# Design review: a minibinder for a Rhabditida Rho-GAP domain

Target sequence: MHASVLLKTFLRSLGEPVTTNALYPDLVALADVPKPGKTEAIKLIVQKLPRENYQLLKTVIKFLTKVADHSKINLMSANNLSVVFGPNLTWPTDQQVPVSQLNNLNHFCYKLIVDFEKIFEQ

Starting binder: SFRAFQLQLHVETYRLEHGEKPLTPEQEEEIYRIIEEAAAATEDVEEKMEEAKRRIEEVLRRN

In silico complex, binder last:
Amino acid sequence: MHASVLLKTFLRSLGEPVTTNALYPDLVALADVPKPGKTEAIKLIVQKLPRENYQLLKTVIKFLTKVADHSKINLMSANNLSVVFGPNLTWPTDQQVPVSQLNNLNHFCYKLIVDFEKIFEQ
Amino acid sequence: SFRAFQLQLHVETYRLEHGEKPLTPEQEEEIYRIIEEAAAATEDVEEKMEEAKRRIEEVLRRN
Repeated sequence: MHASVLLKTFLRSLGEPVTTNALYPDLVALADVPKPGKTEAIKLIVQKLPRENYQLLKTVIKFLTKVADHSKINLMSANNLSVVFGPNLTWPTDQQVPVSQLNNLNHFCYKLIVDFEKIFEQ
Repeated sequence: SFRAFQLQLHVETYRLEHGEKPLTPEQEEEIYRIIEEAAAATEDVEEKMEEAKRRIEEVLRRN
């Protein structure tokens, strides 16, 4: 089974984004957080997730870190993974991610991958 | 189900870490049965999930 199909299919099957509809405004607001504080802001948002959503997100991102670690100089870098999976982690209710938000939400996914240990620490 | 997803992802993680060799039809069928049994468990779920992971790894090592 192809891992990207598995992840996308499951993430889309949940009835709402893994990050929840309730937190979508917080994720959009990340665009306004200066770079030095962005990882901590993401951690605080992720900690608001219901336990099941938190564990699912952690499971998915941990796998993506392993994919990125096994990538050579190729298309499976953390940056490229974030473009593929960013829109599959969050979207507005009953619609697709607006083009104006793609960079912001892809960056959210990117930070989850590259700052995994800090964001998901106990 | 989330349990089936976790076990499917365990398969993909193992393959990523040990080389992505094609699975034989026999391996695919056996892994499917292992996943289905563990996902259907109503008792000792944690223990059965760990056993399923070990059995999956055993099937994958044959290749």

The target was a Rho-GAP domain-containing protein from Rhabditida, and the binder had 63 residues. The site was a largely hydrophobic helical surface, with target Leu6, Leu7 and Phe10 on one side and Leu56, Val60 and Phe63 on the other, ending near Lys66 and His70. The binder's first helix lay along it. All structures and binding outcomes here were computed, and none was measured.

## The first helix along the site

Step 1 made the binder replacements Val11Ile and Thr13Glu. Val11 had no persistent contact, while Thr13 rested against target Phe63 and Lys66. The variant was predicted to be a stronger hit and became the working design. Glu13 kept the Phe63 contact and took over a salt bridge to Lys66 from binder Glu17. Ile11 made no lasting contact, so the better-placed charge was the likelier cause, though it was not tested alone.

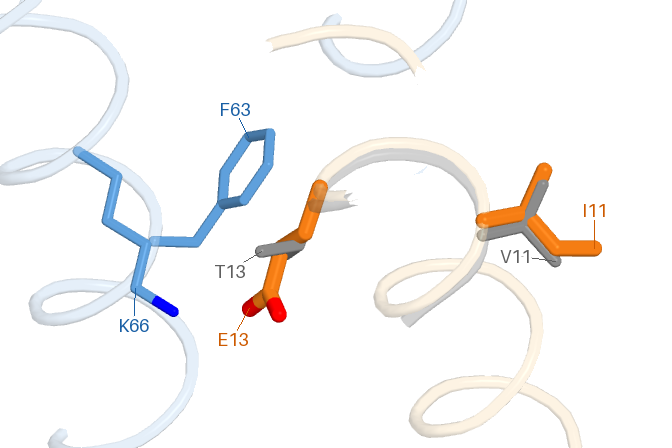
Thr13Glu and Val11Ile with target Phe63 and Lys66, showing old side chains in gray, new ones in orange and target residues in blue. Each close-up shows one of several predicted models, with close polar atoms joined by dashes; the text counts only contacts that most of the models share.

Step 2 combined Phe2His, Gln8Met and Glu20His. Phe2 had touched target Phe10 and Leu56, Gln8 had met Leu6, and Glu20 had grazed His2. According to the prediction, the binder became much worse at holding the target. No reliable pose emerged, but histidine may have been too polar for the patch that Phe2 covered.

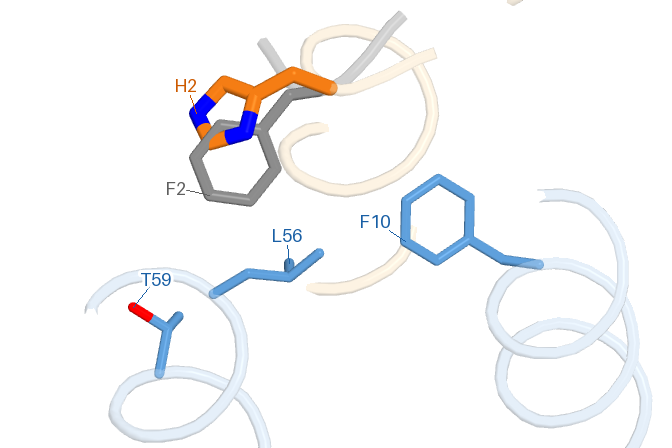
Phe2His with target Phe10, Leu56 and Thr59.

Step 3 introduced Leu9Asp, Leu16Arg and Glu20Ser. Leu9 had leaned on target Phe63, Leu16 had lain against Lys66, Val67 and His70, and Glu20 had brushed His2. Predicted binding was greatly reduced, and the binder's placement was uncertain. Both leucines had become charged, plausibly burying an aspartate and bringing arginine close to the target's positive Lys66.

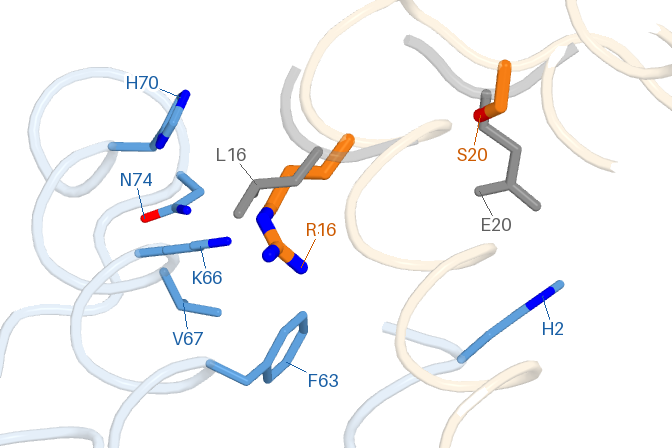
Leu16Arg and Glu20Ser laid onto the earlier pose, with target His2, Phe63, Lys66, Val67, His70 and Asn74.

## The hydrophobic center and its edges

Step 4 paired Phe5Ile with Glu12Leu. Phe5 had spanned target Leu6, Leu7, Phe10, Leu56 and Val60, and Glu12 had touched Ala3 and Phe63. The computed effect on binding was strongly detrimental, leaving no dependable pose. Isoleucine may have left a gap that these particular neighbors could not fill, or the loss of glutamate may have mattered.

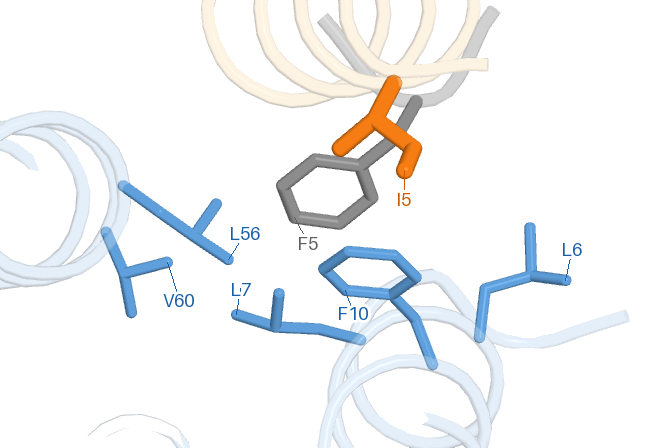
Phe5Ile with target Leu6, Leu7, Phe10, Leu56 and Val60.

Step 5 tried Phe5Met at the same central position, with Gln8Asp beside target Leu6. The variant was expected to fall far short of the working design. Met5 retained only target Phe10 and Leu56, and Asp8 hardly reached Leu6. The hydrophobic center was less well covered, with a charge now beside it, which probably explained the decline.

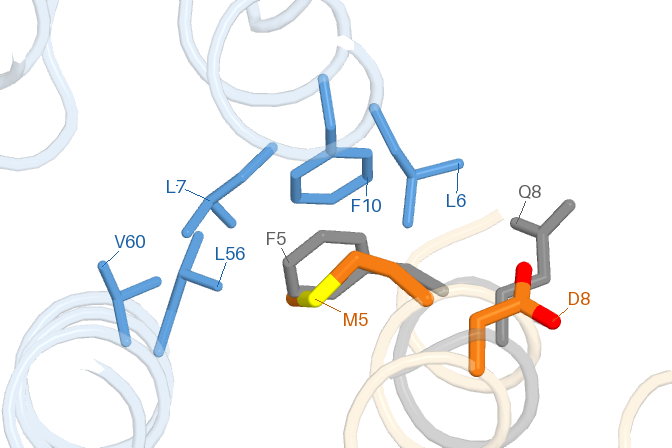
Phe5Met and Gln8Asp with target Leu6, Leu7, Phe10, Leu56 and Val60.

Step 6 made Leu9Ala and Glu13Asp. Both old residues had touched target Phe63, and Glu13 had also paired with Lys66. The modelled outcome was a steep decline in binding. Ala9 still met Phe63, while Asp13 kept only the salt bridge. The binder shifted, with Phe5 leaving target Leu6, Phe10 and Leu56 for Ala3 and Phe63. The shorter side chains apparently could not support the earlier arrangement.

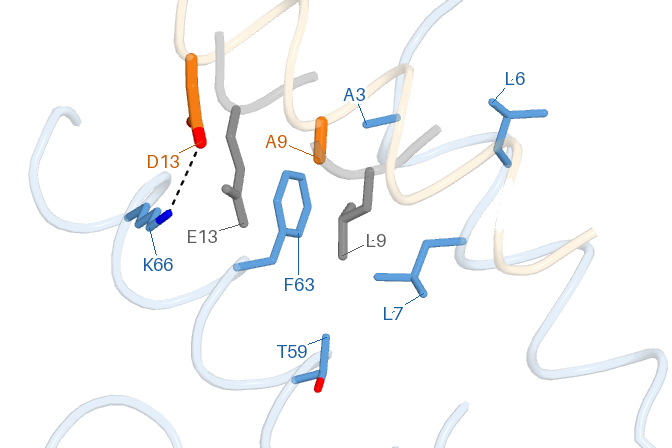
Leu9Ala and Glu13Asp with target Ala3, Leu6, Leu7, Thr59, Phe63 and Lys66.

## The end of the helix near target Lys66

Step 7 introduced Arg15Leu and Glu20Leu. Arg15 had no stable target contact, and Glu20, in the following loop, only skimmed target His2. This binder was predicted to be a much weaker hit, and its position could not be resolved. The old contacts did not explain a loss that large.

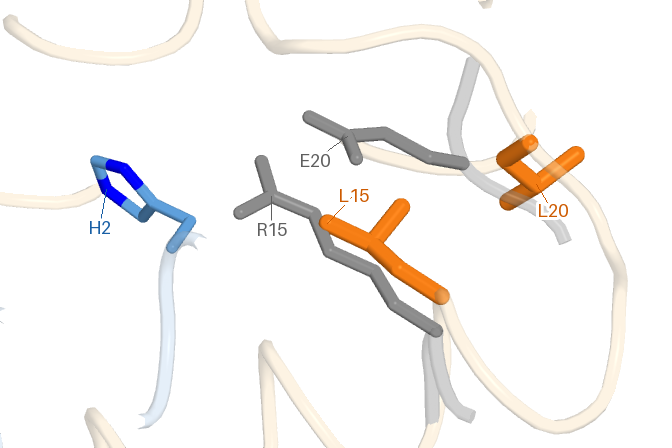
Glu20Leu and Arg15Leu with target His2.

Step 8 combined Glu13Phe, Leu16Asn and Glu17Asn. Glu13 had engaged target Phe63 and Lys66, Leu16 had covered Lys66, Val67 and His70, and Glu17 had just reached His70. The prediction made the binder far worse at holding the target, with no trustworthy pose. Removing both nearby acids and the leucine probably deprived Lys66 of its charge partner and its nonpolar cover.

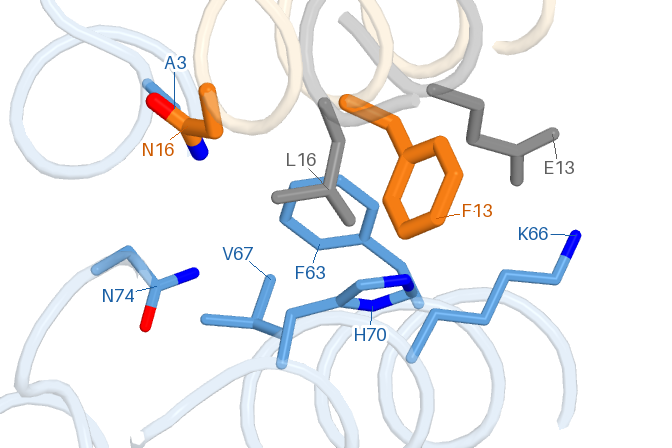
Glu13Phe and Leu16Asn with target Ala3, Phe63, Lys66, Val67, His70 and Asn74.

## The face against target Phe10 and Leu56

Step 9 applied Phe2Leu, Phe5Ile and Glu13His. The two phenylalanines had shared target Phe10 and Leu56, while Glu13 had supplied the salt bridge to Lys66. Modelled binding was sharply reduced, and no clear pose was found. Shrinking both side chains without adding bulk nearby, while also removing the acid, may have loosened both ends of the helix.

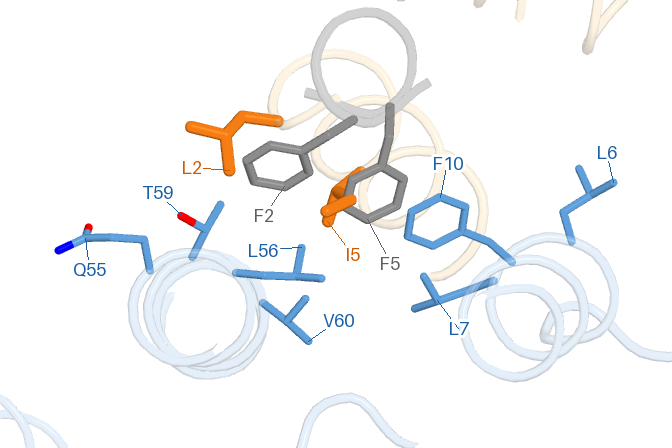
Phe5Ile and Phe2Leu with target Leu6, Leu7, Phe10, Gln55, Leu56, Thr59 and Val60.

Step 10 made Phe5Glu and Leu9Gly, replacing the ring in the target's hydrophobic center and the leucine against its Phe63. The predicted effect was highly unfavorable, and the pose was unresolved. Glutamate would have put a charge among nonpolar residues, and glycine would have removed packing and tended to destabilize the helix.

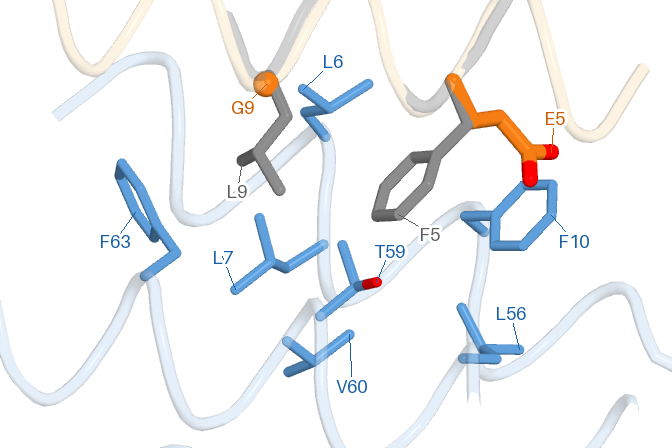
Phe5Glu and Leu9Gly laid onto the earlier pose, with target Leu6, Leu7, Phe10, Leu56, Thr59, Val60 and Phe63.

Step 11 combined Phe5Ile, Gln6Tyr and Gln8Ala. Phe5 had occupied the hydrophobic center, Gln6 had only grazed target Thr59, and Gln8 had touched Leu6. The variant was expected to surpass the working design by a wide margin, and all three replacements were carried forward.

The binder settled into a new pose. Ile5 met target Phe10, Leu11, Leu14 and Leu56. Tyr6 lay against Leu56 and Thr59 and hydrogen-bonded to the Leu56 backbone, while Ala8 fitted against Leu6 and Leu7. Binder Phe2 now reached target Leu14, Glu52 and Asn53. Since Phe5Ile had also appeared in two poorly rated variants, its value probably depended on its neighbors, with tyrosine adding bulk on one side and alanine making room on the other.

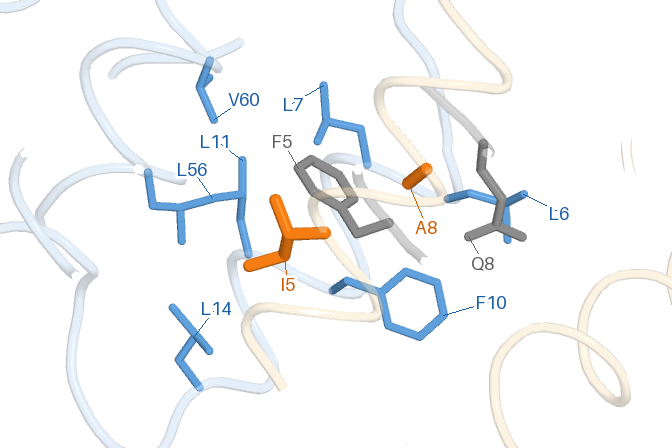
Phe5Ile and Gln8Ala with target Leu6, Leu7, Phe10, Leu11, Leu14, Leu56 and Val60.

## The second helix and the rim of the site

Step 12 introduced Phe2Ser, Glu20Leu and Ile31Thr. Phe2 had sat among target Leu14, Glu52, Asn53 and Leu56. Glu20 had lightly touched target Met1 and His2, and Ile31 had brushed Leu6. The computed outcome was a large decline in binding, without a credible pose. Losing the ring was an obvious suspect, although Glu20Leu had also accompanied the decline in step 7.

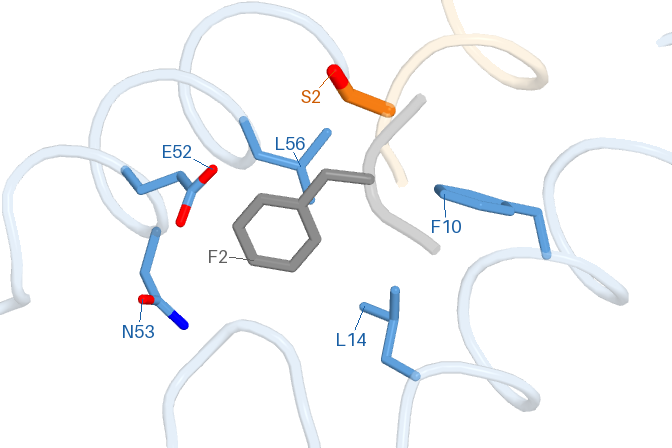
Phe2Ser with target Phe10, Leu14, Glu52, Asn53 and Leu56.

Step 13 paired Arg3Lys with Tyr32Glu. Arg3 had no lasting target contact, whereas Tyr32, on the second helix, covered target Leu6 and Phe10. The variant was predicted to be a far weaker hit and could not be placed with confidence. Arg3Lys kept its charge, so exchanging a ring for an acid against this nonpolar surface was the likelier cause.

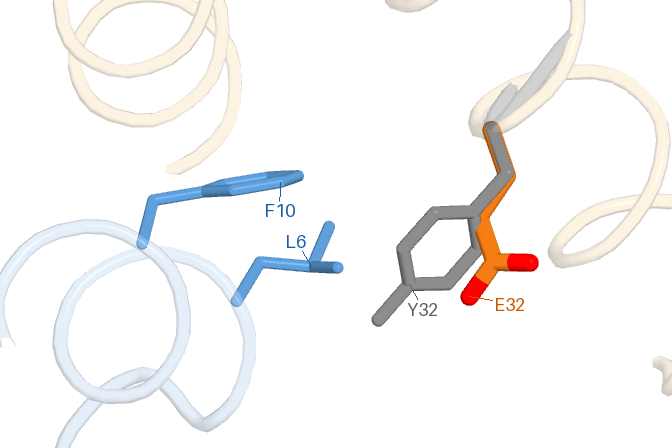
Tyr32Glu laid onto the earlier pose, with target Leu6 and Phe10.

Step 14 made Phe2Tyr, Leu9Met and Leu16Arg. Phe2 had occupied the patch around target Leu14 and Asn53. Leu9 by then touched target Leu7, Thr59, Val60 and Phe63, and Leu16 still met Lys66, Val67 and His70. According to the prediction, the binder held the target much less well. Tyr2 and Met9 kept their predecessors' contacts, and Tyr2 added a hydrogen bond to Asn53, but Arg16 had no steady partner. As in step 3, arginine seemed poorly suited to the surface near Lys66.

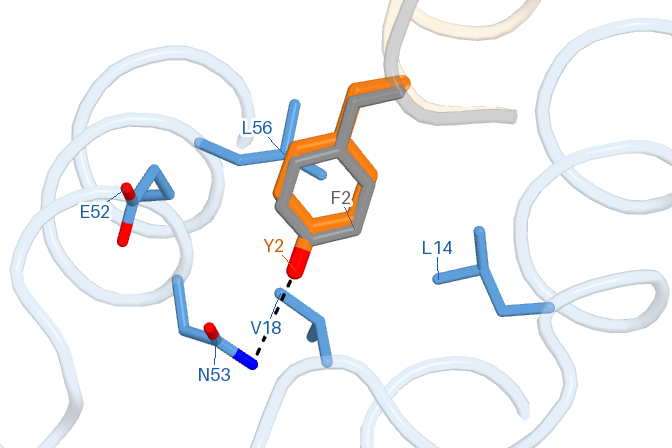
Phe2Tyr with target Leu14, Val18, Glu52, Asn53 and Leu56.

Step 15 combined Phe2His, Ala8Glu and Tyr32Glu. Phe2 had reached target Leu14 and Asn53, Ala8 had fitted against Leu6 and Leu7, and Tyr32 had covered Leu6 and Phe10. Binding was predicted to be heavily reduced. The pose moved, and His2 lost Leu14 and Asn53, Glu8 lost Leu7, and Glu32 disengaged. Binder Ile5 also slipped off target Leu11 and Leu14. Polar groups around the hydrophobic center had probably disrupted the fit.

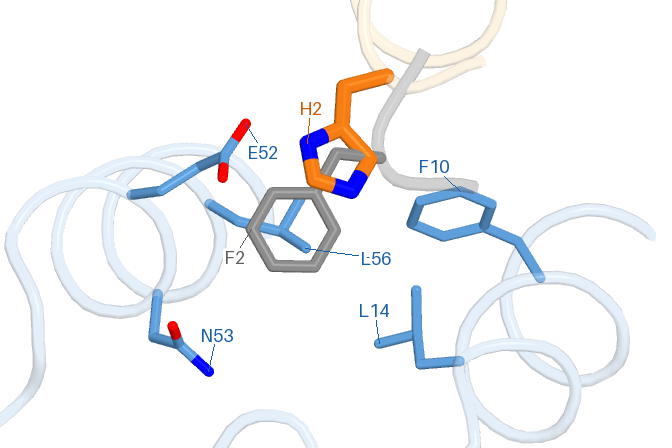
Phe2His with target Phe10, Leu14, Glu52, Asn53 and Leu56.

Step 16 introduced Ser1Tyr, Glu12Leu and Tyr32Leu. Ser1 had skimmed target Ser13 and Leu14, Glu12 had touched Phe63 and hydrogen-bonded to Ser4, and Tyr32 had covered Leu6 and Phe10. The modelled effect on binding was strongly detrimental. Tyr1 rested on target Ser13, and Leu12 met Ala3, Ser4, Leu7 and Phe63 but lost the hydrogen bond. Leu32 scarcely reached the target. The added nonpolar contact apparently did not repay those losses.

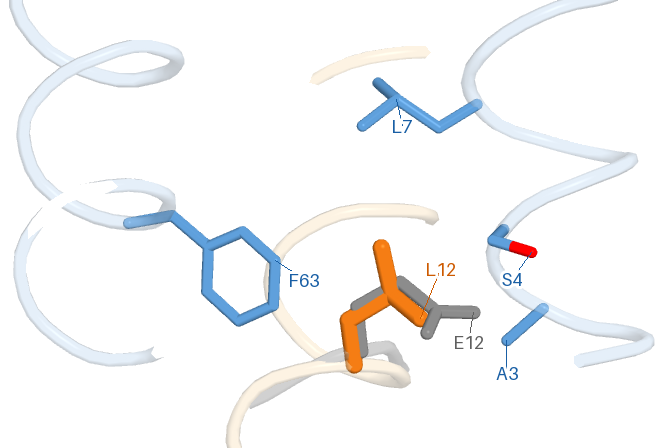
Glu12Leu with target Ala3, Ser4, Leu7 and Phe63.

## The whole interface

The best design was the one from step 11, carrying Phe5Ile, Gln6Tyr, Gln8Ala, Val11Ile and Thr13Glu. It was predicted to bind far better than the starting binder, and its interface was modelled with confidence.

Final binder: SFRAIYLALHIEEYRLEHGEKPLTPEQEEEIYRIIEEAAAATEDVEEKMEEAKRRIEEVLRRN

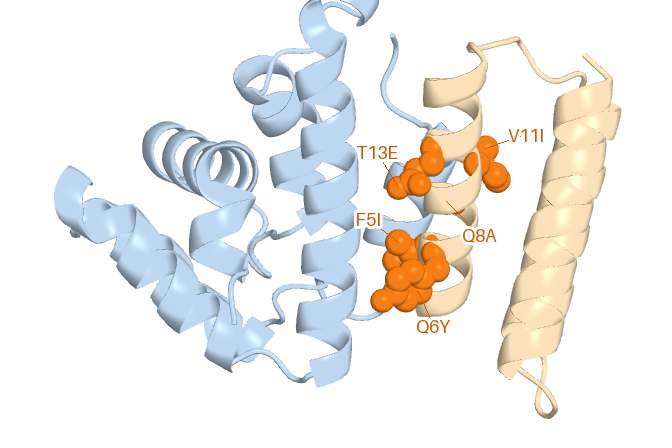
The final complex, with the target in pale blue, the binder in pale orange and side chains that differ from the start as orange spheres.

Because replacements always came in groups, the preferences at single positions remained inferences. The predictions favored a broad nonpolar face built from binder Phe2, Ile5, Tyr6, Ala8 and Leu9. Within it, a branched side chain at position 5 suited the target when paired with a hydrogen-bonding ring at 6 and a small residue at 8. On the second helix, Tyr32 and Ile35 added cover over target Phe10. Farther along the site, the predictions favored glutamate at binder position 12 for target Ser4, glutamate at 13 for Lys66, and leucine at 16 against Val67 and His70.

They disfavored variants with acids at binder positions 5, 8, 9 or 32, histidine or serine at 2, very small residues at 9, leucine at 12, or arginine or asparagine at 16. Variants that replaced binder Glu20 also fared poorly, for reasons its slight contact did not reveal.